An antibody Fv against a Ferrimicrobium helix-turn-helix protein

The target is a helix-turn-helix domain-containing protein from Ferrimicrobium: MTPTTPQTNPAPSDTIEAPPAGILLDIDEAATALRISRSRLFQLVSSGQLLSVKLGRRRLFRRADLEAFASALAPTPPAKGSRVRTSGSMR

The starting Fv, with its VH and VL chains each numbered sequentially, is: VH: QVQLVQSGAEVKKPGASVKVSCKASGYTFLDSTIHWVRQAPGQGLEWMGYISANFGIINYHQNFKDRVTMTRDTSISTAYMELSRLRSDDTAVYYCARRSTDYDDPDPFDPWGQGTTVTVSS VL: DIVMSQSPSSLSASVGDRVTITCKSSQSLYSELEDEIELAWYQQKPGKSPKLLIYWASNRASGVPDRFSGSGSGTDFTLTISSLQPEDFATYYCQQEYEGYTFGQGTKLEIK

Predicted structure:
């Protein structure tokens, strides 16, 4: 029995759309994509909640790391009168 | 050799829209954000927003958010700014400017386009 | 928006003079993420687009003469022209790039 790998042919490309370059966002792009302030972005980086890369003087963000951060966010619990199950492992 | 070349001057009536183009050459367009800045006659510089050439990420200044649209076409290294519902106080020179996202480059606005004069009059 | 206040609004000077232009921001422009100061200076001549002079508060852009220097930290910044030349009569703008991209109102430098 021969395994079959699906193949997807690339779209015709050269006259219509360049391939995506780069996977790295700068600080402004990252803050805008996450809809947060630069100060909040600094807090996330400093606390280790958001991974980043320093290249020379620049701090850059991998798209995958931004997506992973956003995907890992816990839903905000309902306000007033709700008891949210809090993890006992914090502390 | 790094250049931003903008479309020509426009005369518009109040309520119309204008779309200004900004064509990049001499560098890798995708390694930049393109910013739009306007200057009313005798006035200073007013930042309007940017578009990321690679990612299409957009950030509009709040004063223009309801009326401005920024787009780009990566196949021709060109950014566009469209301002709708024009008023006489939108009369200005509109500039595009590059901000490099290459980690080896300085990242202030360099270069600027030559500017596009938009006149809004009845 | 971070407010950028330039002083003076206009200035008359002679060729050979030392000129100082100041810029104050409404908050610190120091970027902890990049250990740099997010301030630039631009020169604009009548009918022309702005030209970059100084980035990161004190770094001269390529091709800018060494008579131009920038300094400052926190919220207080200066642009200095050590010996004014005929081609330096222009309007000068500071700009922050810390959060948003706001400009000072400009300083017009005129021949005396």
């Amino acid at each position: 029995m021969t395994p079959t790998t699906p193949q997807t042919n690339p779209a015709p490309s050269d006259t219509i759309e360049a391939p995506p370059a780069g996977i790295l966002l700068d600080i402004d792009e990252a803050a805008t994509a996450l809809r947060i302030s630069r100060s909040r972005l600094f807090q996330l980086v400093s606390s280790g909640q958001l991974l980043s890369v320093k290249l020379g003087r620049r701090r850059l963000f991998r798209r995958a790391d931004l997506e992973a951060f956003a995907s890992a966010l816990a839903p905000t619990p309902p306000a007033k009168g709700s008891r949210v199950r809090t993890s006992g492992s914090m502390r | 050799q790094v250049q931003l070349v903008q479309s020509g001057a426009e005369v518009k009536k109040p309520g119309a829209s204008v779309k200004v183009s900004c064509k990049a050459s001499g560098y890798t367009f995708l390694d930049s954000t393109i910013h739009w800045v306007r200057q009313a006659p005798g006035q200073g510089l007013e930042w309007m927003g940017y578009i990321s050439a690679n990612f299409g990420i957009i950030n509009y200044h709040q004063n223009f958010k309801d009326r401005v649209t920024m787009t780009r076409d990566t196949s021709i290294s060109t950014a566009y700014m469209e301002l709708s519902r024009l008023r006489s106080d939108d009369t200005a020179v509109y500039y595009c400017a590059r901000r490099s996202t290459d980690y080896d480059d300085p990242d202030p606005f360099d270069p600027w386009g030559q500017g596009t004069t938009v006149t809004v009059s009845s | 928006d971070i407010v950028m206040s330039q002083s003076p609004s206009s200035l008359s000077a002679s060729v050979g003079d030392r000129v100082t232009i100041t810029c104050k921001s409404s908050q610190s422009l120091y970027s902890e993420l990049e250990d740099e100061i997010e301030l630039a200076w631009y020169q604009q001549k009548p009918g022309k687009s702005p030209k970059l002079l100084i980035y990161w508060a004190s770094n001269r852009a390529s091709g800018v003469p060494d008579r131009f220097s920038g300094s400052g930290s926190g919220t207080d910044f200066t642009l200095t022209i050590s010996s004014l030349q005929p081609e330096d009569f222009a309007t000068y703008y500071c700009q922050q790039e810390y959060e948003g991209y706001t400009f000072g109102q400009g300083t017009k430098l005129e021949i005396k």

All structures and binding effects here come from computation rather than experiment.

Trial 1 takes the starting design as the baseline and makes VH I57W in CDR-H2, where the isoleucine rests against target E29 and T32. Predicted binding strength is lower than for the baseline. The variant cannot be placed reliably on the target, so its contacts are unknown, but an indole may be too bulky for this spot on the helix.

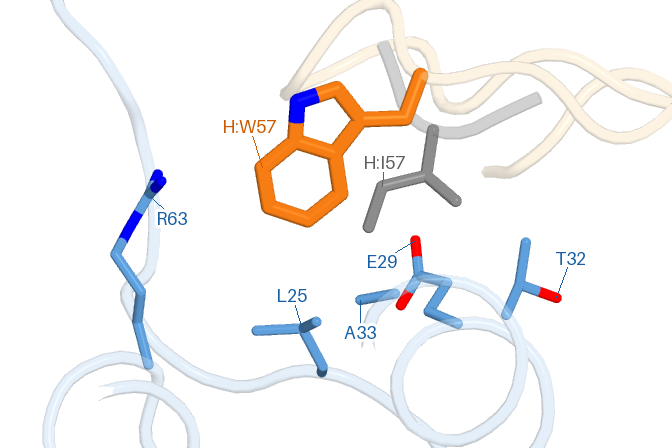
VH I57W overlaid on the baseline pose near target E29 and T32, with the old side chain gray, the new one orange and target residues blue. Dashes in these pictures mark polar contacts in a single prediction; a bond that most other predictions lack is treated as absent in the text.

Trial 2 makes VL E97L in CDR-L3, replacing a glutamate that only grazes target R38. With this mutation, the Fv is expected to outbind the baseline, and the change is kept. Leucine also just grazes R38, so local contacts do not explain the gain. Elsewhere, VH N59 gains a hydrogen bond to target D28, VH T101 meets target D26 and the VH D105 backbone bonds to target R58, while VH F55 and Y103 lose some packing. Removing a poorly paired charge may help the loops settle.

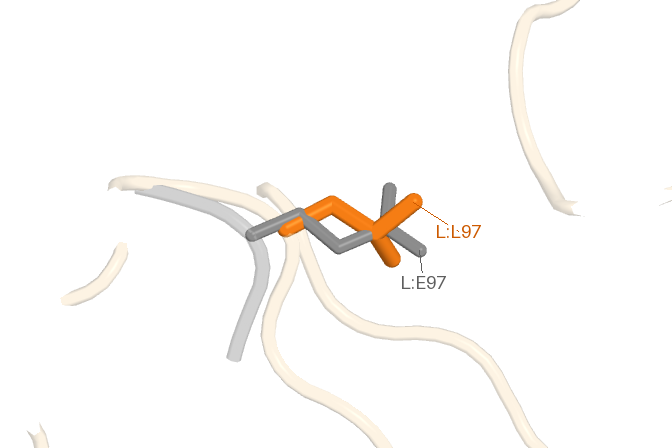
VL E97L, with no target residue near enough to be drawn.

Trial 3 combines VH F55I + VH I58Y in CDR-H2. The phenylalanine lies against target I23, L24, L25 and R63, while the isoleucine brushes target T32. The pair makes the Fv a far poorer predicted binder, with no dependable binding geometry. A smaller, branched side chain probably covers the hydrophobic loop less well than the ring does, although the tyrosine could also be responsible.

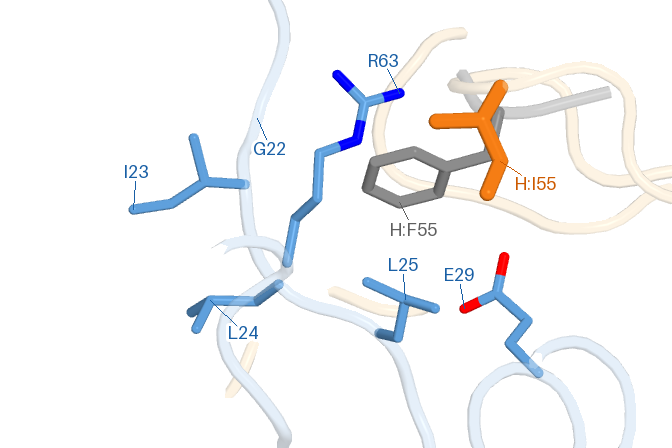
VH F55I overlaid on the baseline pose, beside target I23, L24, L25 and R63.

Trial 4 makes VH S52N + VL E34Q. The serine hydrogen-bonds to target E29. The CDR-L1 glutamate contacts target I27 and R57 through R59, forming a salt bridge with R58 and a hydrogen bond to the R59 backbone. The change decreases computed affinity. Both new amides keep the hydrogen bonds, but glutamine loses the salt bridge and the packing against the arginines, and the Fv shifts on the target. Lost charge beside this basic stretch is a plausible cause, though neither mutation is tested alone.

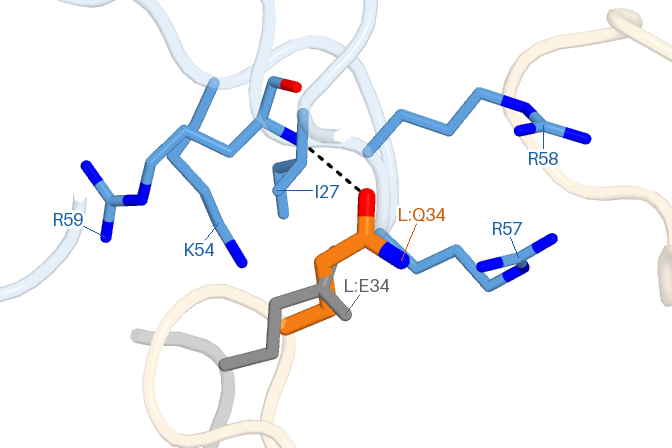
VL E34Q among target I27, K54, R57, R58 and R59.

Trial 5 makes VH R99N + VH T101Y in CDR-H3. The arginine lightly touches target D26 and D28, and the threonine sits against D26. Modelled binding strength falls far below that of the baseline, and no trustworthy arrangement of the complex emerges. Removing a positive charge near two aspartates, crowding them with a large ring, or both could account for this.

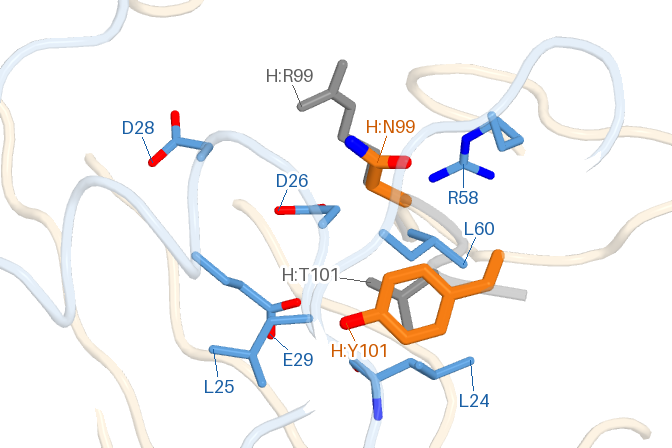
VH R99N + VH T101Y overlaid on the baseline pose, near target D26, D28 and R58.

Trial 6 makes VH S100D, at a CDR-H3 residue whose backbone hydrogen-bonds to target R58. Carrying this mutation, the Fv is predicted to underperform the baseline. The backbone bond survives, and VH N54 and F55 reach target P20, but contacts with target D26, D28 and R63 are lost. An extra carboxylate may unsettle an already acidic loop that works close to target aspartates.

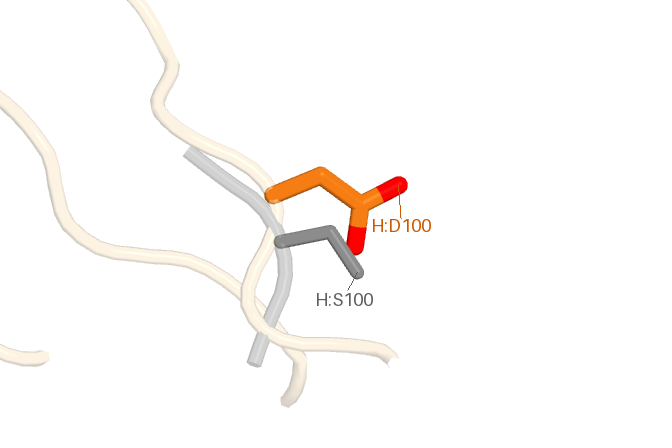
VH S100D, with no target residue within drawing range.

Trial 7 makes VL Y98D in CDR-L3. The tyrosine lies against target R38 and also hydrogen-bonds to it through the backbone. Relative to the baseline, the mutation makes the Fv a much poorer predicted binder, and its position on the target becomes uncertain. Aspartate might seem a natural partner for arginine, but the ring probably supplies a broad surface that a small charged group cannot replace.

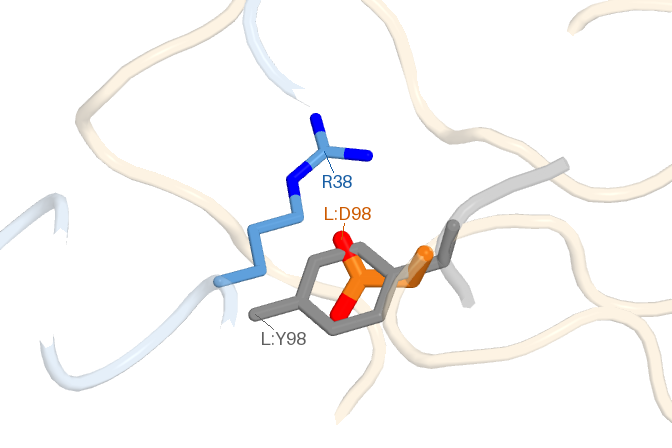
VL Y98D beside target R38.

Trial 8 makes VH R99K + VL Y101F. The arginine has only marginal contact with target D26 and D28, while the CDR-L3 tyrosine touches D28 and hydrogen-bonds to it. The change increases predicted affinity, and both mutations join the baseline. Lysine forms salt bridges with both aspartates, despite lying near the like charge of target R58. Phenylalanine keeps the packing without the hydrogen bond, and VH Y50 and N59 each lose a bond to target D28 too. Better charge pairing may outweigh these losses, but the credit cannot be divided between the mutations.

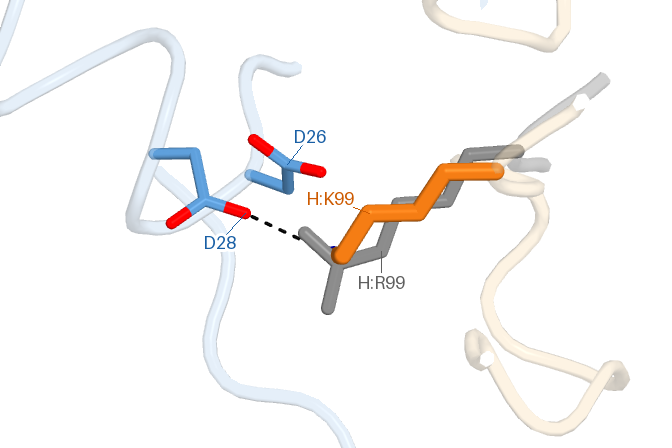
VH R99K beside target D26 and D28.

Trial 9 makes VH D107N + VL S31D. The CDR-H3 aspartate forms a salt bridge with target R58, and the CDR-L1 serine hydrogen-bonds to target R38. Computed binding strength is about level with the baseline, which stays unchanged. VL D31 gains a salt bridge to R38, whereas VH N107 touches R58 without one, and VH K99 loses its bridge to target D26. The effects may cancel, or each may be small.

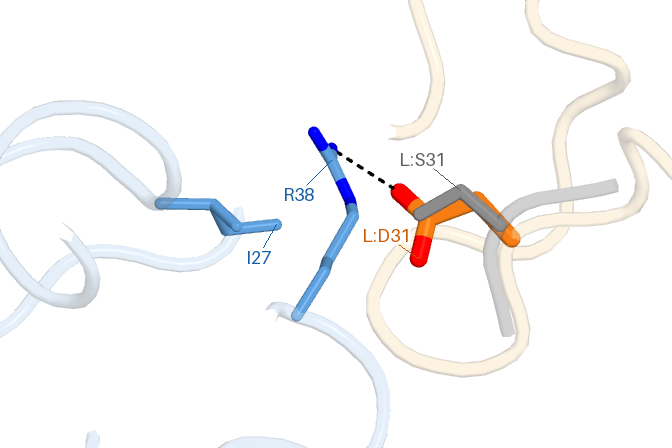
VL S31D near target I27 and R38.

Trial 10 makes VL S31D + VL E38L, at two CDR-L1 residues that engage target R38, the serine by a hydrogen bond and the glutamate by a salt bridge. With both included, the Fv is expected to outbind the baseline, and the pair is carried forward. The salt bridge moves to VL D31, and the leucine hardly reaches the arginine. VH K99 again loses its bridge to target D26. Since VL S31D brought no net gain in trial 9, target R38 may be best served by a single well-placed carboxylate, though neither mutation is isolated.

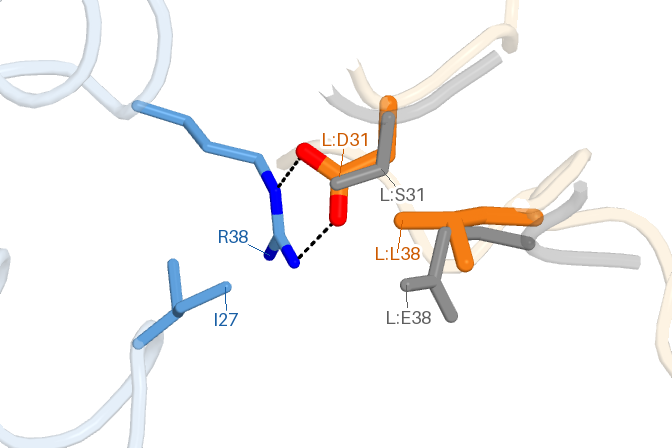
VL S31D + VL E38L near target I27 and R38.

Trial 11 makes VH D107N + VL D35E. The first aspartate pairs with target R58, and the second, in CDR-L1, has no consistent target contact. The change leaves predicted affinity essentially unaltered and is not kept. The asparagine skims target D26 and R58, and the glutamate just reaches target R57. The lost salt bridge seems dispensable, perhaps because R58 has other partners, including a regained bond from the VH D105 backbone.

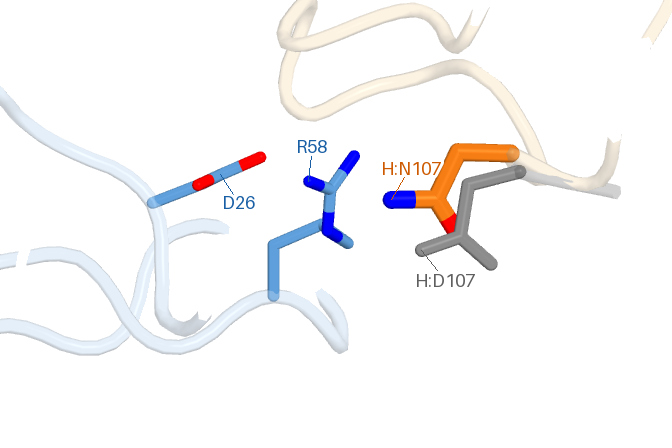
VH D107N near target D26 and R58.

Trial 12 makes VL L33E in CDR-L1. The leucine nestles among target I27, L41, F42, V45 and R59, and its backbone hydrogen-bonds to R59. The mutation makes the Fv a poorer binder in the model. Glutamate gains a salt bridge with target R59 and a backbone hydrogen bond to target K54, but loses contact with L41 and V45. The ion pair apparently does not repay the cost of putting a charge on a hydrophobic patch.

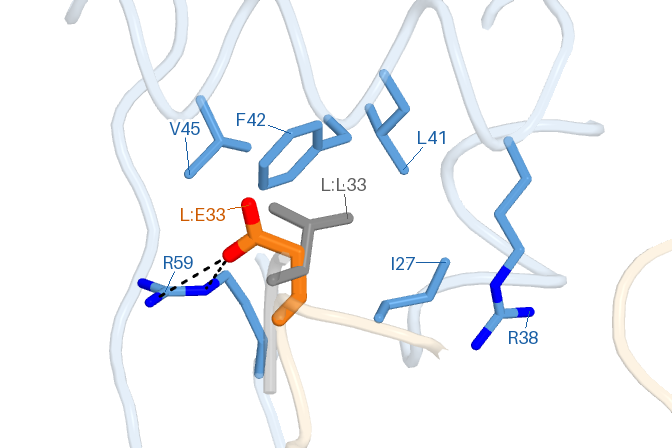
VL L33E among target I27, L41, F42, V45 and R59.

Trial 13 makes VL E32Q, at the neighboring glutamate, which leans on target F42. Predicted binding strength roughly matches the baseline, so the glutamate stays. Glutamine makes the same contact, suggesting that charge matters little here.

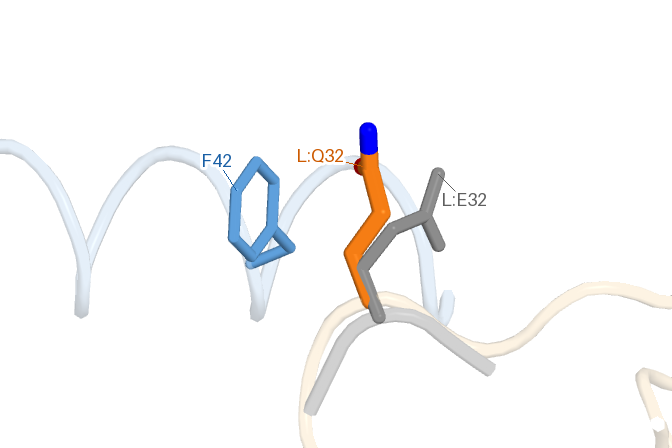
VL E32Q beside target F42.

Trial 14 combines VH D107N + VL E32Q, neutralizing both the aspartate that pairs with target R58 and the glutamate against target F42. This Fv is expected to track the baseline closely, and neither mutation is adopted. The F42 contact persists and the salt bridge disappears, while the VH D105 backbone again bonds to target R58. As VL E32Q alone has little effect, the charge at VH 107 again appears optional.

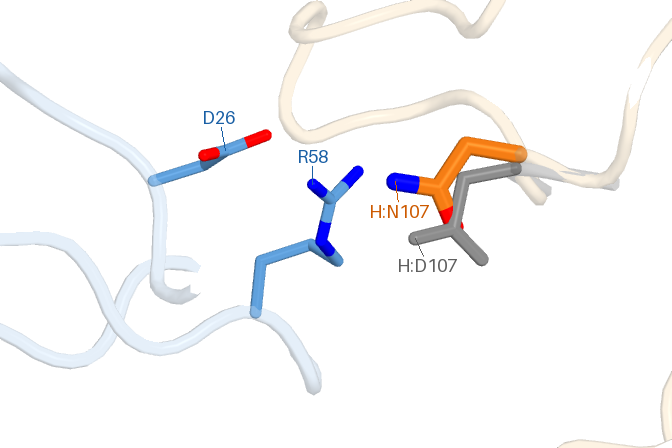
VH D107N with target D26 and R58 alongside.

Trial 15 makes VL L33K + VL E99R. The leucine occupies the patch around target I27, L41, F42 and V45, and the CDR-L3 glutamate touches target S37 and hydrogen-bonds to the backbone of target R38. The change sharply decreases predicted affinity and leaves no credible placement of the Fv. Both new positive charges would lie near target arginines, and lysine suits the hydrophobic patch poorly, so either mutation could contribute.

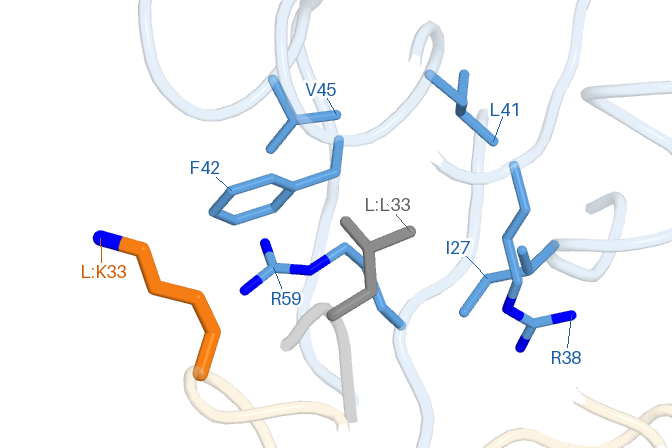
VL L33K overlaid on the baseline pose, among target I27, R38, L41, F42, V45 and R59.

The best design is that of trial 10, carrying VH R99K + VL S31D + VL E38L + VL E97L + VL Y101F. It is predicted to bind far better than the starting Fv, with moderate confidence in the modelled interface. Its sequence is: VH: QVQLVQSGAEVKKPGASVKVSCKASGYTFLDSTIHWVRQAPGQGLEWMGYISANFGIINYHQNFKDRVTMTRDTSISTAYMELSRLRSDDTAVYYCARKSTDYDDPDPFDPWGQGTTVTVSS VL: DIVMSQSPSSLSASVGDRVTITCKSSQSLYDELEDEILLAWYQQKPGKSPKLLIYWASNRASGVPDRFSGSGSGTDFTLTISSLQPEDFATYYCQQLYEGFTFGQGTKLEIK

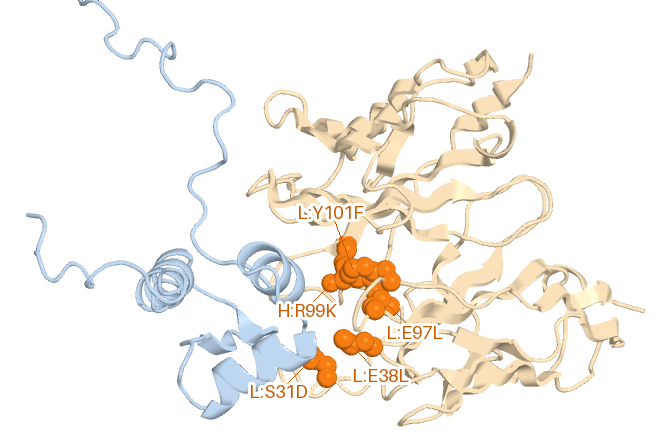
The final complex, with the target pale blue, the Fv pale orange and side chains that differ from the start as orange spheres.

Against this target, the predictions favor two hydrophobic anchors: leucine at VL 33 for target I27, L41, F42 and V45, and probably phenylalanine at VH 55 for the loop around target L24 and L25. Target R38 is best met by the ring of VL Y98 and an aspartate at VL 31, with leucines rather than further acids at VL 38 and 97. The basic stretch from target R57 to R59 pairs with glutamates at VL 34 and 36. Acidic target D28 takes lysine at VH 99 together with phenylalanine at VL 101, while VH Y50 and S52 hydrogen-bond along the same helix.

Charge appears optional at VH 107 and VL 32. The predictions disfavor a charge at VL 33, aspartate at VL 98 or VH 100, and tryptophan at VH 57. On the weaker evidence of paired mutations, they also discourage tyrosine at VH 58 or 101, arginine at VL 99, and neutralizing VH 99 or VL 34.